# A nanobody against the helical face of an archaeal KEOPS subunit

The starting design was a 126-residue nanobody that lay across the helices of its target, a KEOPS complex subunit from a Candidatus Jordarchaeia archaeon. All structures and binding outcomes here were computed, and none was measured.

Target sequence: MVQIKASINIECQNQKQAEIITKSLTPDNKPLPENISIDMSFKGREVKIVVECICRIETFISTLDDILASICLTESLISLAER

Starting nanobody: QVQLVESGGGLVQAGGSLRLSCAASGRTSSIIAIGWFRQAPGKEREIVGAIILRFGATYYADSVRGRVTISRDYAQNTVYLQMNSLKPEDTAVYYCAAPDRSGSDYYADYDAFYYWGQGTQVTVSS

A model of the two together, with the target as the first chain:
């Protein structure tokens, strides 16, 4: 196992999109595994995601993949709502 | 590869509550989210809300915010849509849907959701 930290900055088209993405990735009532932390925030059009874990690289990659897939889905949901 | 079945629809009086279920079967381990949609007669299908399964986070359309809750039962592989304070304008066929990562990424359009249930009718009388 290794200690891994990644920081992802995403610039959205507008503040509403940044807010929705941040909220859609914030866990409501489900605890994360104790060795993984995900912190999300937004300011203006920017979403900042910090992922930290003490884990195998495969686990970290899977977590990043799920985060990115969730962002893509959230963007699609926003587009549907604006029609 | 994935099958979705809605249940729990019916007739309810305005102000009442109803809980819909979406049961998933097949290759459910590849499902990252379940979305709830509705379509009233003569109108376009619209998003109601969604749940991101890994994180448990939820999204709700403005038209229903504060009146609906999406949750899941890990043991039953089922997602629920709890609707409260129902109004006649909530009358519609309600669908649950799931994205397909391989299919939705390929086309790069609005429609991220590939798998759809048959729908369940919700009728709200005044």
């Amino acid at each position: 196992m290794v200690q891994i930290k990644a920081s992802i900055n995403i610039e959205c088209q507008n503040q509403k999109q940044a807010e929705i993405i941040t909220k859609s990735l914030t866990p409501d009532n489900k605890p994360l595994p104790e060795n993984i932390s995900i912190d999300m925030s937004f300011k203006g059009r920017e979403v900042k995601i910090v992922v930290e874990c003490i884990c195998r690289i495969e686990t970290f990659i899977s977590t990043l993949d799920d985060i990115l897939a969730s962002i893509c889905l959230t963007e699609s949901l926003i587009s549907l709502a604006e029609r | 590869q994935v099958q979705l079945v809605e249940s729990g629809g019916g007739l309810v009086q305005a102000g009442g509550s109803l809980r819909l279920s979406c049961a998933a079967s097949g290759r459910t381990s590849s499902i990252i989210a379940i979305g709830w949609f509705r379509q009233a007669p003569g109108k376009e299908r619209e998003i109601v809300g969604a749940i991101i399964l890994r994180f448990g986070a939820t999204y709700y359309a403005d038209s229903v915010r504060g009146r609906v809750t999406i949750s899941r039962d890990y043991a039953q592989n089922t997602v629920y849509l709890q609707m409260n304070s129902l109004k006649p304008e909530d009358t519609a066929v309600y669908y649950c849907a799931a994205p397909d990562r391989s299919g939705s990424d390929y086309y790069a359009d609005y429609d991220a959701f590939y798998y759809w249930g048959q729908g369940t009718q919700v009728t709200v009388s005044s």

Numbering runs sequentially along each chain, with no antibody scheme applied. The binder's CDR2 reached between the helices, with Phe55 against target Leu25 and Ile67. Binder Arg54 and Arg101 both formed salt bridges with target Asp66, while framework and CDR3 side chains covered the hydrophobic stretch around target Leu73, Leu77 and Leu80. Each step edited the running best, initially this design.

## The CDR loops against the helices

Step 1 was Ala33Leu in CDR1, where the alanine only grazed target Leu73. Predicted binding was essentially unaffected, and the edit was set aside. The leucine packed on Leu73, but binder Phe113 lost that same contact, so the change may have amounted to a trade.

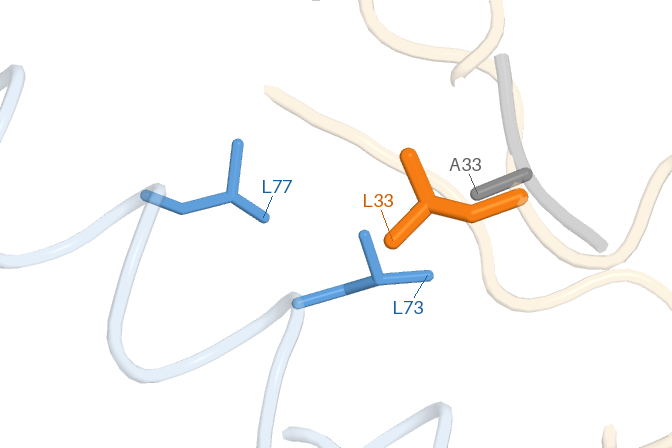
Ala33Leu beside target Leu73 and Leu77, with the old side chain gray, the new one orange and target residues blue. Only one of the repeated predictions is pictured each time, with dashes for its possible hydrogen bonds; only those that persist from model to model count as bonds in the text.

Step 2 combined Ile52Arg and Gly56Tyr in CDR2. The isoleucine had lightly touched target Ser24, Ser70 and Leu73, and the glycine had brushed target Asp28. This binder was expected to bind less avidly than the running best and was dropped. Its placement was uncertain, though a long, charged arginine might fit poorly among those uncharged residues.

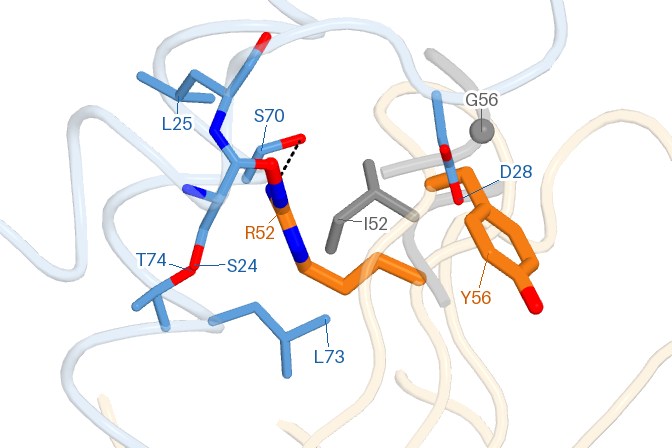
Ile52Arg and Gly56Tyr near target Ser24, Asp28, Ser70 and Leu73.

Step 3 replaced the same lightly engaged pair with Ile52Leu and Gly56Asp. The predicted hold stayed about as it was, and neither edit was kept. Leucine preserves the size and hydrophobicity of isoleucine, but with no reliable pose this was weak evidence of tolerance.

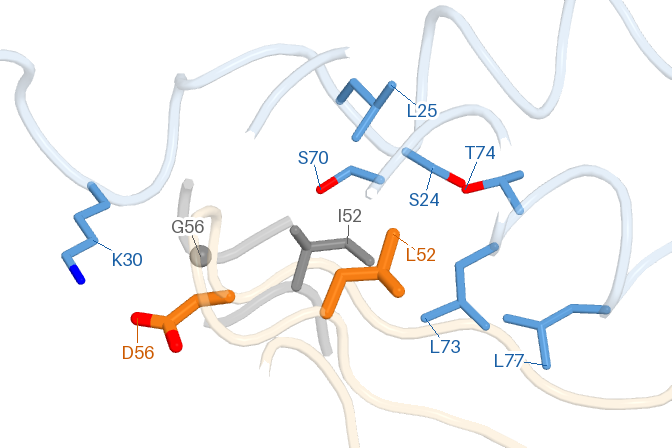
Ile52Leu and Gly56Asp near target Ser24, Lys30, Ser70 and Leu73.

Step 4 made Phe55Tyr, Ala57Val, Tyr110Gly and Ala112Gly. Phe55 had packed on target Leu25, Ile38, Asp66 and Ile67, Ala57 on Ser24 and Leu25, and Tyr110 on Ser79 and Arg83, while Ala112 skimmed Leu73 and Ser76. Predicted affinity was lower, so the set was discarded. No dependable complex emerged, although the glycines could have cost packing and loosened CDR3.

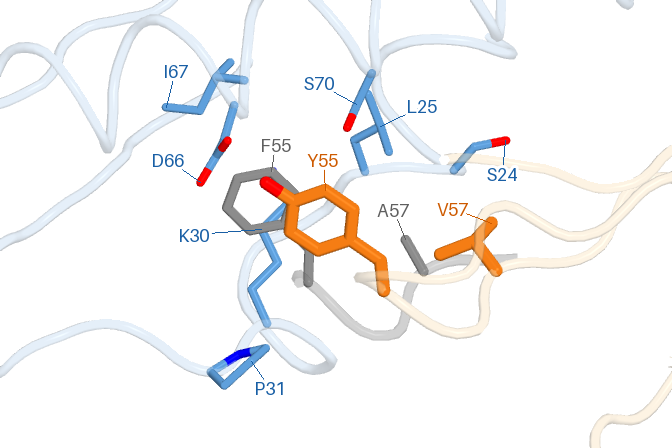
Phe55Tyr and Ala57Val near target Ser24, Leu25, Asp66 and Ile67.

Step 5 paired Ile32Val with Phe113Lys. Ile32 had rested on target Ala69, and Phe113 on target Leu73 and Leu77. According to the prediction, the binder became worse at holding the target, and the pair was dropped. The pose was unresolved, but putting a charge beside two leucines was a plausible liability.

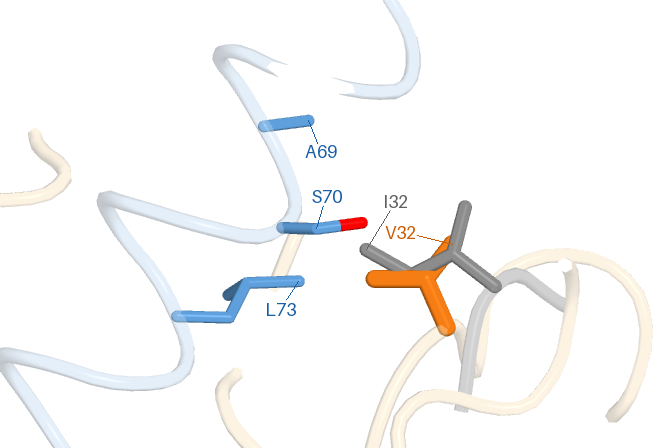
Ile32Val near target Ala69, Ser70 and Leu73.

Step 6 brought together Ile32Thr, Phe55Tyr, Ala108Leu and Tyr110Ser. Ile32, Phe55 and Tyr110 had the packing roles just described, whereas Ala108 had no stable contact. Modelled binding suffered, and nothing was retained. Three packing residues had become more polar, which may have mattered, but the geometry was too uncertain to say.

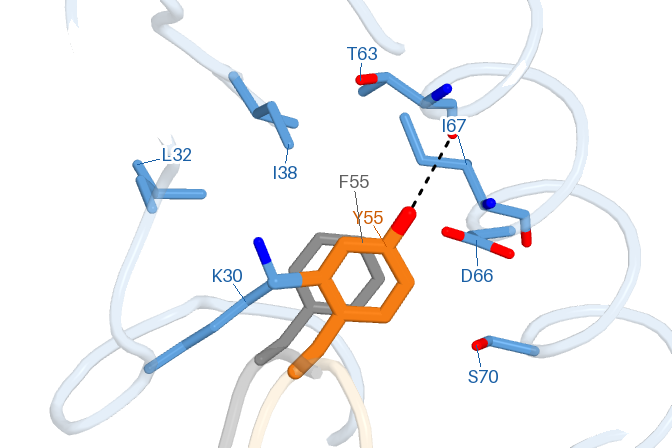
Phe55Tyr among target Ile38, Thr63, Asp66 and Ile67.

Step 7 combined Phe55Tyr, at the contact with target Leu25 and Ile67, with Arg101His, replacing an arginine paired with target Asp66. The variant was expected to bind about as avidly as the running best, which stayed in place. Although its pose was unreliable, the result cautioned against blaming tyrosine alone for the earlier losses.

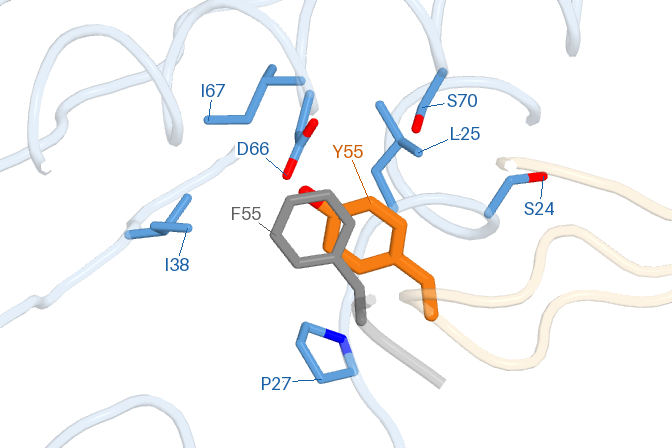
Phe55Tyr near target Leu25, Ile38, Asp66 and Ile67.

## The CDR2 tip and the base of CDR3

Step 8 made Arg54Ser, Gly56Asn, Pro99Leu and Tyr107Asn. Besides its salt bridge to target Asp66, Arg54 had hydrogen-bonded to target Thr63 and the Lys30 backbone. Gly56 had brushed target Asp28, Pro99 had grazed Leu73, and Tyr107 had no steady partner. The predicted hold was far tighter, and this became the running best.

The binder shifted its pose. Ser54, Leu99 and Asn107 touched the target only lightly, while Asn56 packed on target Lys30. Binder Thr58 gained a backbone-to-backbone hydrogen bond with target Ser24, and binder Ile52 and Tyr59 gained packing on target Ser70 and Ile78, respectively. Better seating of CDR2 probably outweighed the lost salt bridge, though no single edit could be credited.

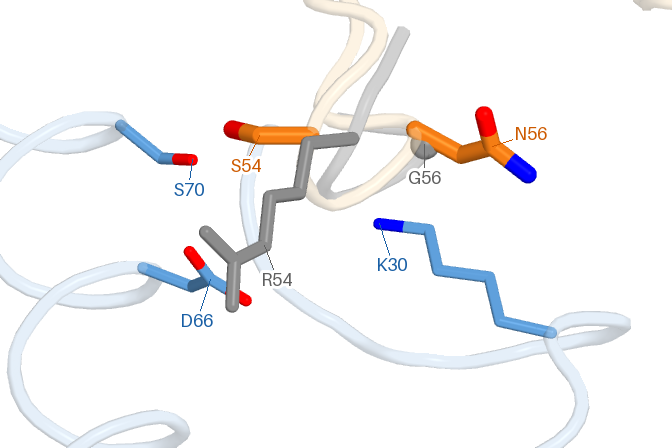
Arg54Ser and Gly56Asn near target Lys30, Asp66 and Ser70, with the old binder laid onto the new pose.

Step 9 was Thr58Tyr, at the residue whose backbone now bonded to target Ser24. Computed affinity fell, so threonine stayed. The backbone bonding survived, and binder Arg65 lost its packing on target Ile20, but other contacts formed and the cause remained unclear. Threonine's preference for an extended backbone may have helped.

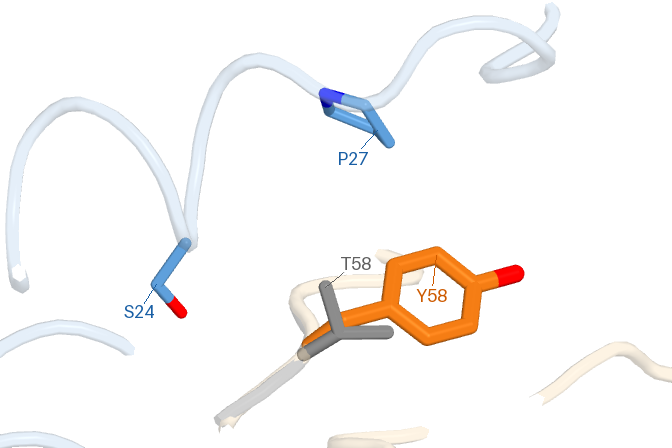
Thr58Tyr beside target Ser24 and Pro27.

Step 10 was Leu99Trp, where the leucine had only skimmed target Leu73. The prediction made the binder worse at holding the target, and the edit was dropped. Tryptophan packed on target Leu73 and Ser76, while binder Arg65 again left target Ile20. The large ring may have gained local contact at the expense of the overall fit.

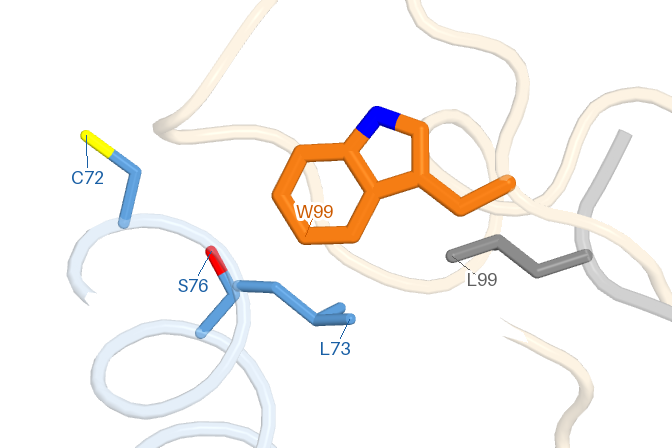
Leu99Trp near target Cys72, Leu73 and Ser76.

Step 11 was Phe55Leu, replacing a ring that sat on target Leu25, Ile38 and Ile67. Predicted binding improved greatly, giving a new running best. Leucine kept Leu25 and Ile67, gave up Ile38 and added target Asp66. Its neighbours gained too: binder Ser54 packed on Asp66, Asn56 hydrogen-bonded to the backbone of target Asn29, and Ala57 packed on target Ser24. The smaller hydrophobic side chain apparently let the whole loop settle closer.

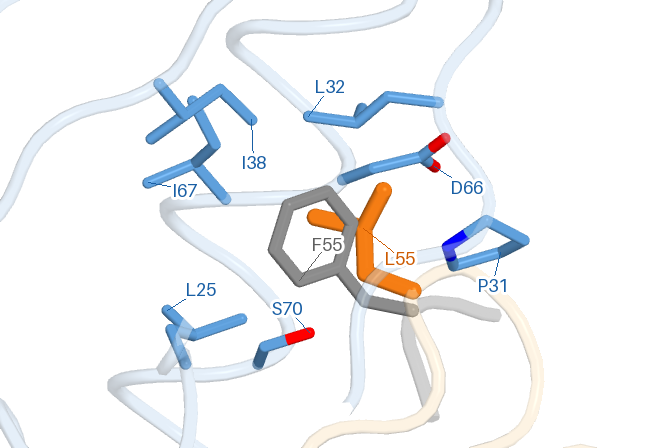
Phe55Leu among target Leu25, Ile38, Asp66 and Ile67.

## The surface around target Leu73 and Leu77

Step 12 made Thr58Ser, Tyr59Gly, Asp105Phe and Tyr106Asp. Thr58 had bonded to target Ser24, and Tyr59 had covered target Ile20, Leu77, Ile78 and Ala81. Asp105 had grazed target Leu73, and Tyr106 had lain on Ala69 and Cys72. The variant was expected to bind far less avidly and was discarded. It could not be placed reliably, but removing two rings from hydrophobic patches was a likely cost.

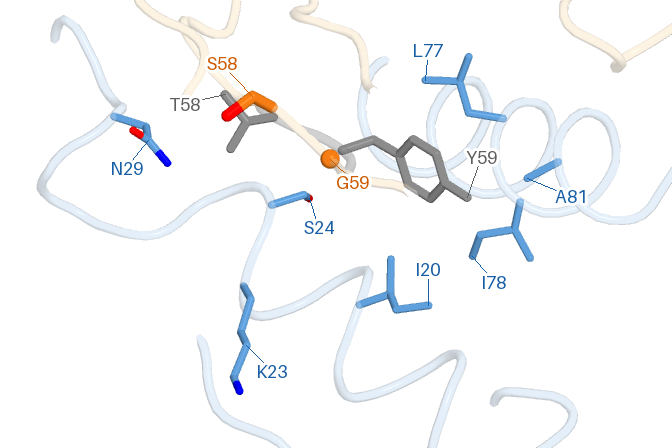
Tyr59Gly and Thr58Ser near target Ile20, Ser24, Leu77 and Ile78, with the variant laid onto the earlier design's pose.

Step 13 revisited Ala33Leu, together with Leu99Ile. Ala33 now had no stable contact, and Leu99 just reached target Leu73. The predicted hold was tighter, and both edits entered the running best. Leu33 packed on Leu73, Ile99 made no steady contact, and binder Ile47 gained target Leu80, although binder Ala108 and Phe113 each lost some packing. Since Ala33Leu had been neutral in step 1, any benefit from it probably depended on the altered pose or on Ile99.

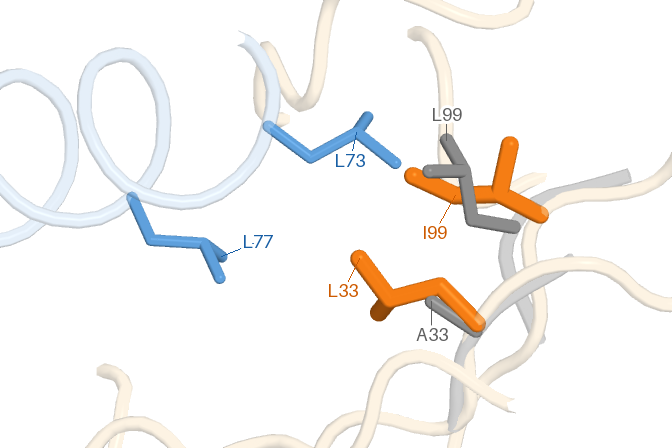
Ala33Leu and Leu99Ile near target Leu73 and Leu77.

Step 14 combined Leu33Met, Ile52Thr, Ser54His and Asn107His. Leu33 had packed on target Leu73, Ile52 on Ser70 and Leu73, and Ser54 on Asp66, while Asn107 lightly touched Leu73 and Ser76. Predicted affinity was much lower, and the set was dropped. Met33 reached target Leu77, Thr52 hydrogen-bonded to Ser70, and His107 packed on Ser76. However, binder Phe37 and Ile47 lost target Leu80, and Ala50 lost Leu77, suggesting that the framework side had lifted away.

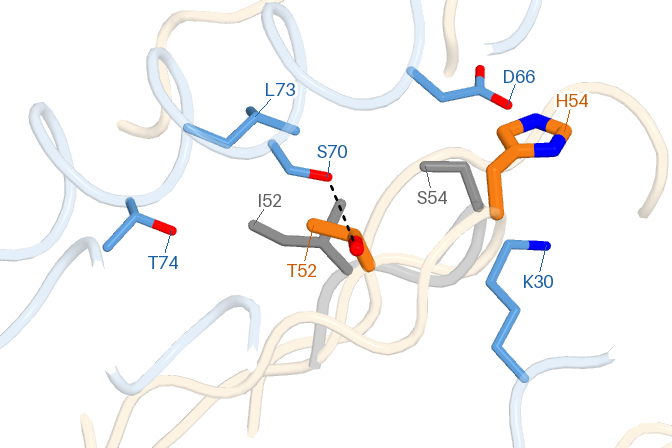
Ile52Thr and Ser54His near target Asp66, Ser70 and Leu73.

## The length of CDR2 and the CDR3 flank

Step 15 paired Leu55Tyr with Asn56Gly. Leu55 had nestled against target Leu25, Asp66 and Ile67, and Asn56 had bonded to the target's Asn29 backbone and packed on Pro31. By the prediction, the binder became much worse at holding the target, so both were reverted. Tyrosine contacted a wider patch, including target Ile38 and Met40, and hydrogen-bonded to the Leu25 backbone. Yet glycine lost the Asn29 bond, and binder Ser54 and Ala57 lost packing. This seemed to undo the close fit of step 11, though either edit could have contributed.

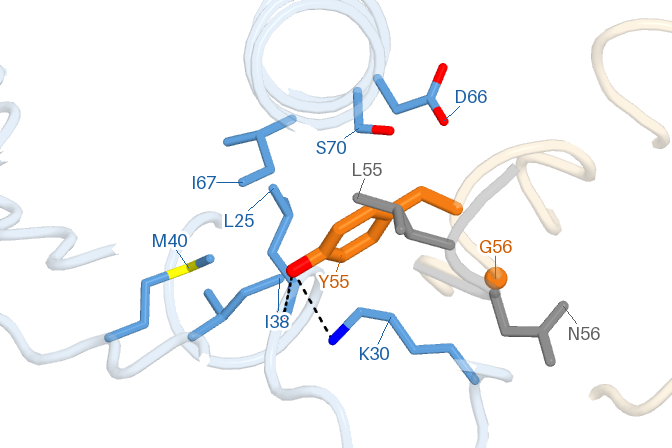
Leu55Tyr and Asn56Gly near target Leu25, Lys30, Ile38, Met40 and Ile67.

Step 16 made Ala57Pro and Asp109Glu. Ala57 had sat on target Ser24 and Leu25, while Asp109 lacked a steady contact. Modelled binding suffered badly, and neither was kept. Proline held the same partners and glutamate only brushed target Leu80, so the contacts did not explain the loss. Proline might have strained the backbone next to binder Thr58.

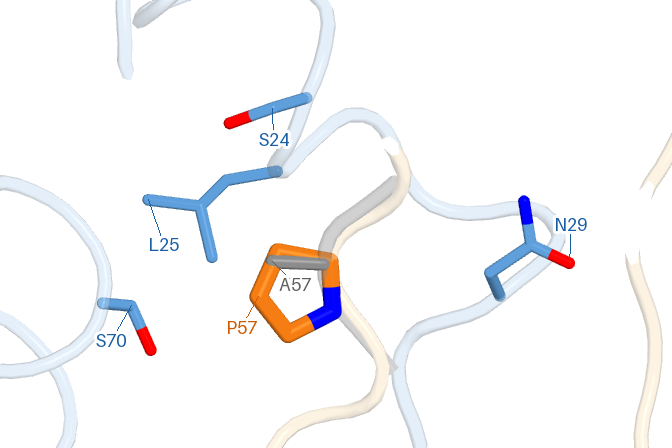
Ala57Pro near target Ser24, Leu25 and Asn29.

Step 17 combined Asn56His and Tyr59Arg, replacing the residue bonded to target Asn29 and the ring covering target Ile20, Leu77 and Ile78. This binder was expected to bind far less avidly and was set aside. No trustworthy pose was found, but a charge on that hydrophobic patch and a disturbed hydrogen bond were both plausible causes.

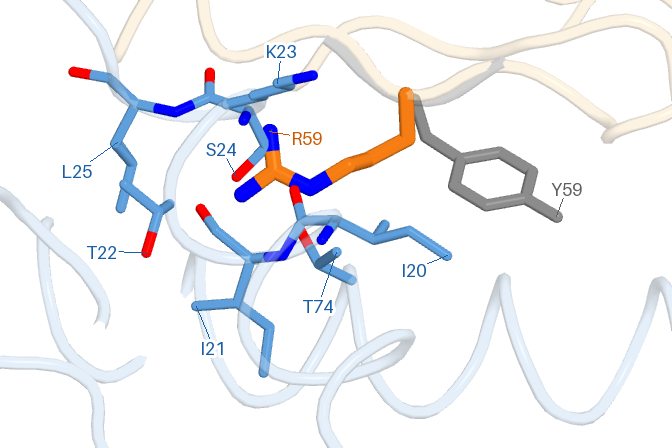
Tyr59Arg near target Ile20, Ser24 and Leu25, with the variant laid onto the earlier design's pose.

Step 18 was Asp109Trp, at a CDR3 position with no stable target contact. The predicted hold was far looser, so aspartate stayed. There was no reliable structure to explain this. The aspartate may have helped shape CDR3, which would also fit the loss in step 16.

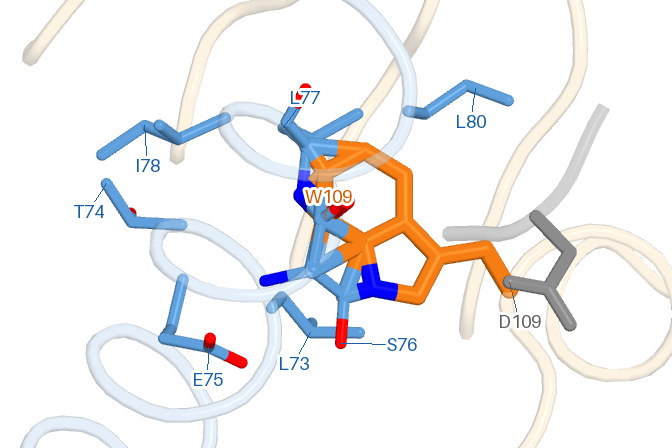
Asp109Trp near target Leu73, Ser76, Leu77 and Leu80.

Step 19 was Tyr59Phe, at the ring lying on target Ile20, Leu77 and Ile78. Predicted affinity was about unchanged, and tyrosine was retained. Phenylalanine kept those contacts and added target Ala81, suggesting that the ring mattered more than its hydroxyl.

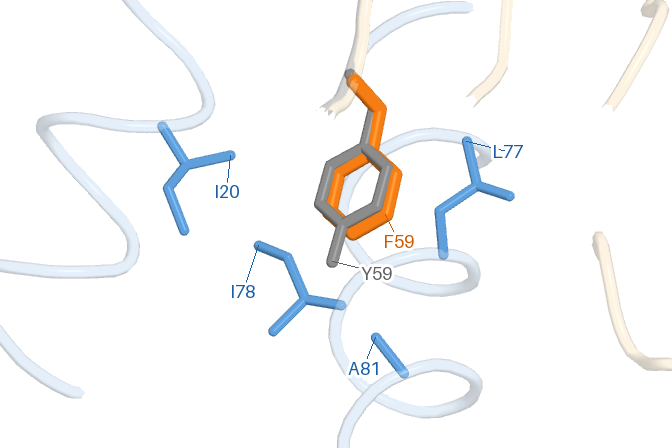
Tyr59Phe against target Ile20, Leu77, Ile78 and Ala81.

## The interface as a whole

The best design came from step 13 and carried Ala33Leu, Arg54Ser, Phe55Leu, Gly56Asn, Pro99Ile and Tyr107Asn. It was predicted to bind far better than the start, with a confidently modelled interface.

Final nanobody: QVQLVESGGGLVQAGGSLRLSCAASGRTSSIILIGWFRQAPGKEREIVGAIILSLNATYYADSVRGRVTISRDYAQNTVYLQMNSLKPEDTAVYYCAAIDRSGSDYNADYDAFYYWGQGTQVTVSS

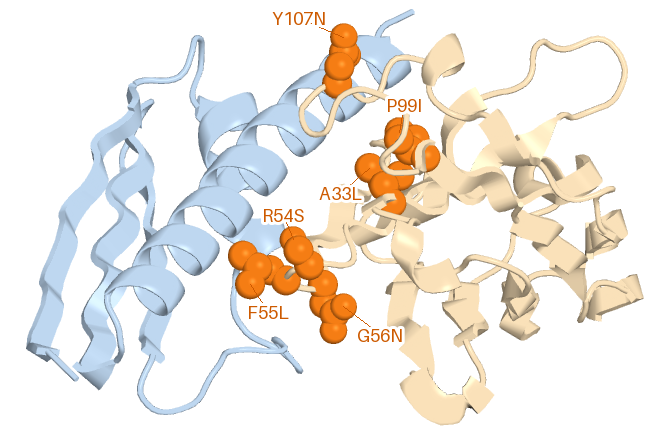
The final complex, with the target pale blue, the binder pale orange and side chains that differ from the start shown as orange spheres.

The predictions favored a closely seated CDR2. The clearest preference was leucine over phenylalanine at binder position 55, against target Leu25 and Ile67. Around it, the best design had a small Ser54 by target Asp66, Asn56 bonding to the target's Asn29 backbone, and Ala57 and Thr58 against target Ser24. Binder position 59 accepted either tyrosine or phenylalanine over target Ile20, Leu77 and Ile78.

Along the helical face, the favored arrangement was largely hydrophobic: binder Leu33 and Ile52 on target Leu73, Ala50 and Ala108 on Leu77, Phe37 and Ile47 on Leu80, and Tyr106 on Ala69 and Cys72. Binder Asp62 added a salt bridge to target Lys16 at the edge.

The predictions argued against tyrosine at binder position 58 and tryptophan at 99 or 109. Less directly, since those edits came in groups, they disfavored proline at 57, charges on the hydrophobic patches and removal of the rings at 59 and 106. Extra local contacts were a poor guide when CDR2 or the framework lost its fit elsewhere.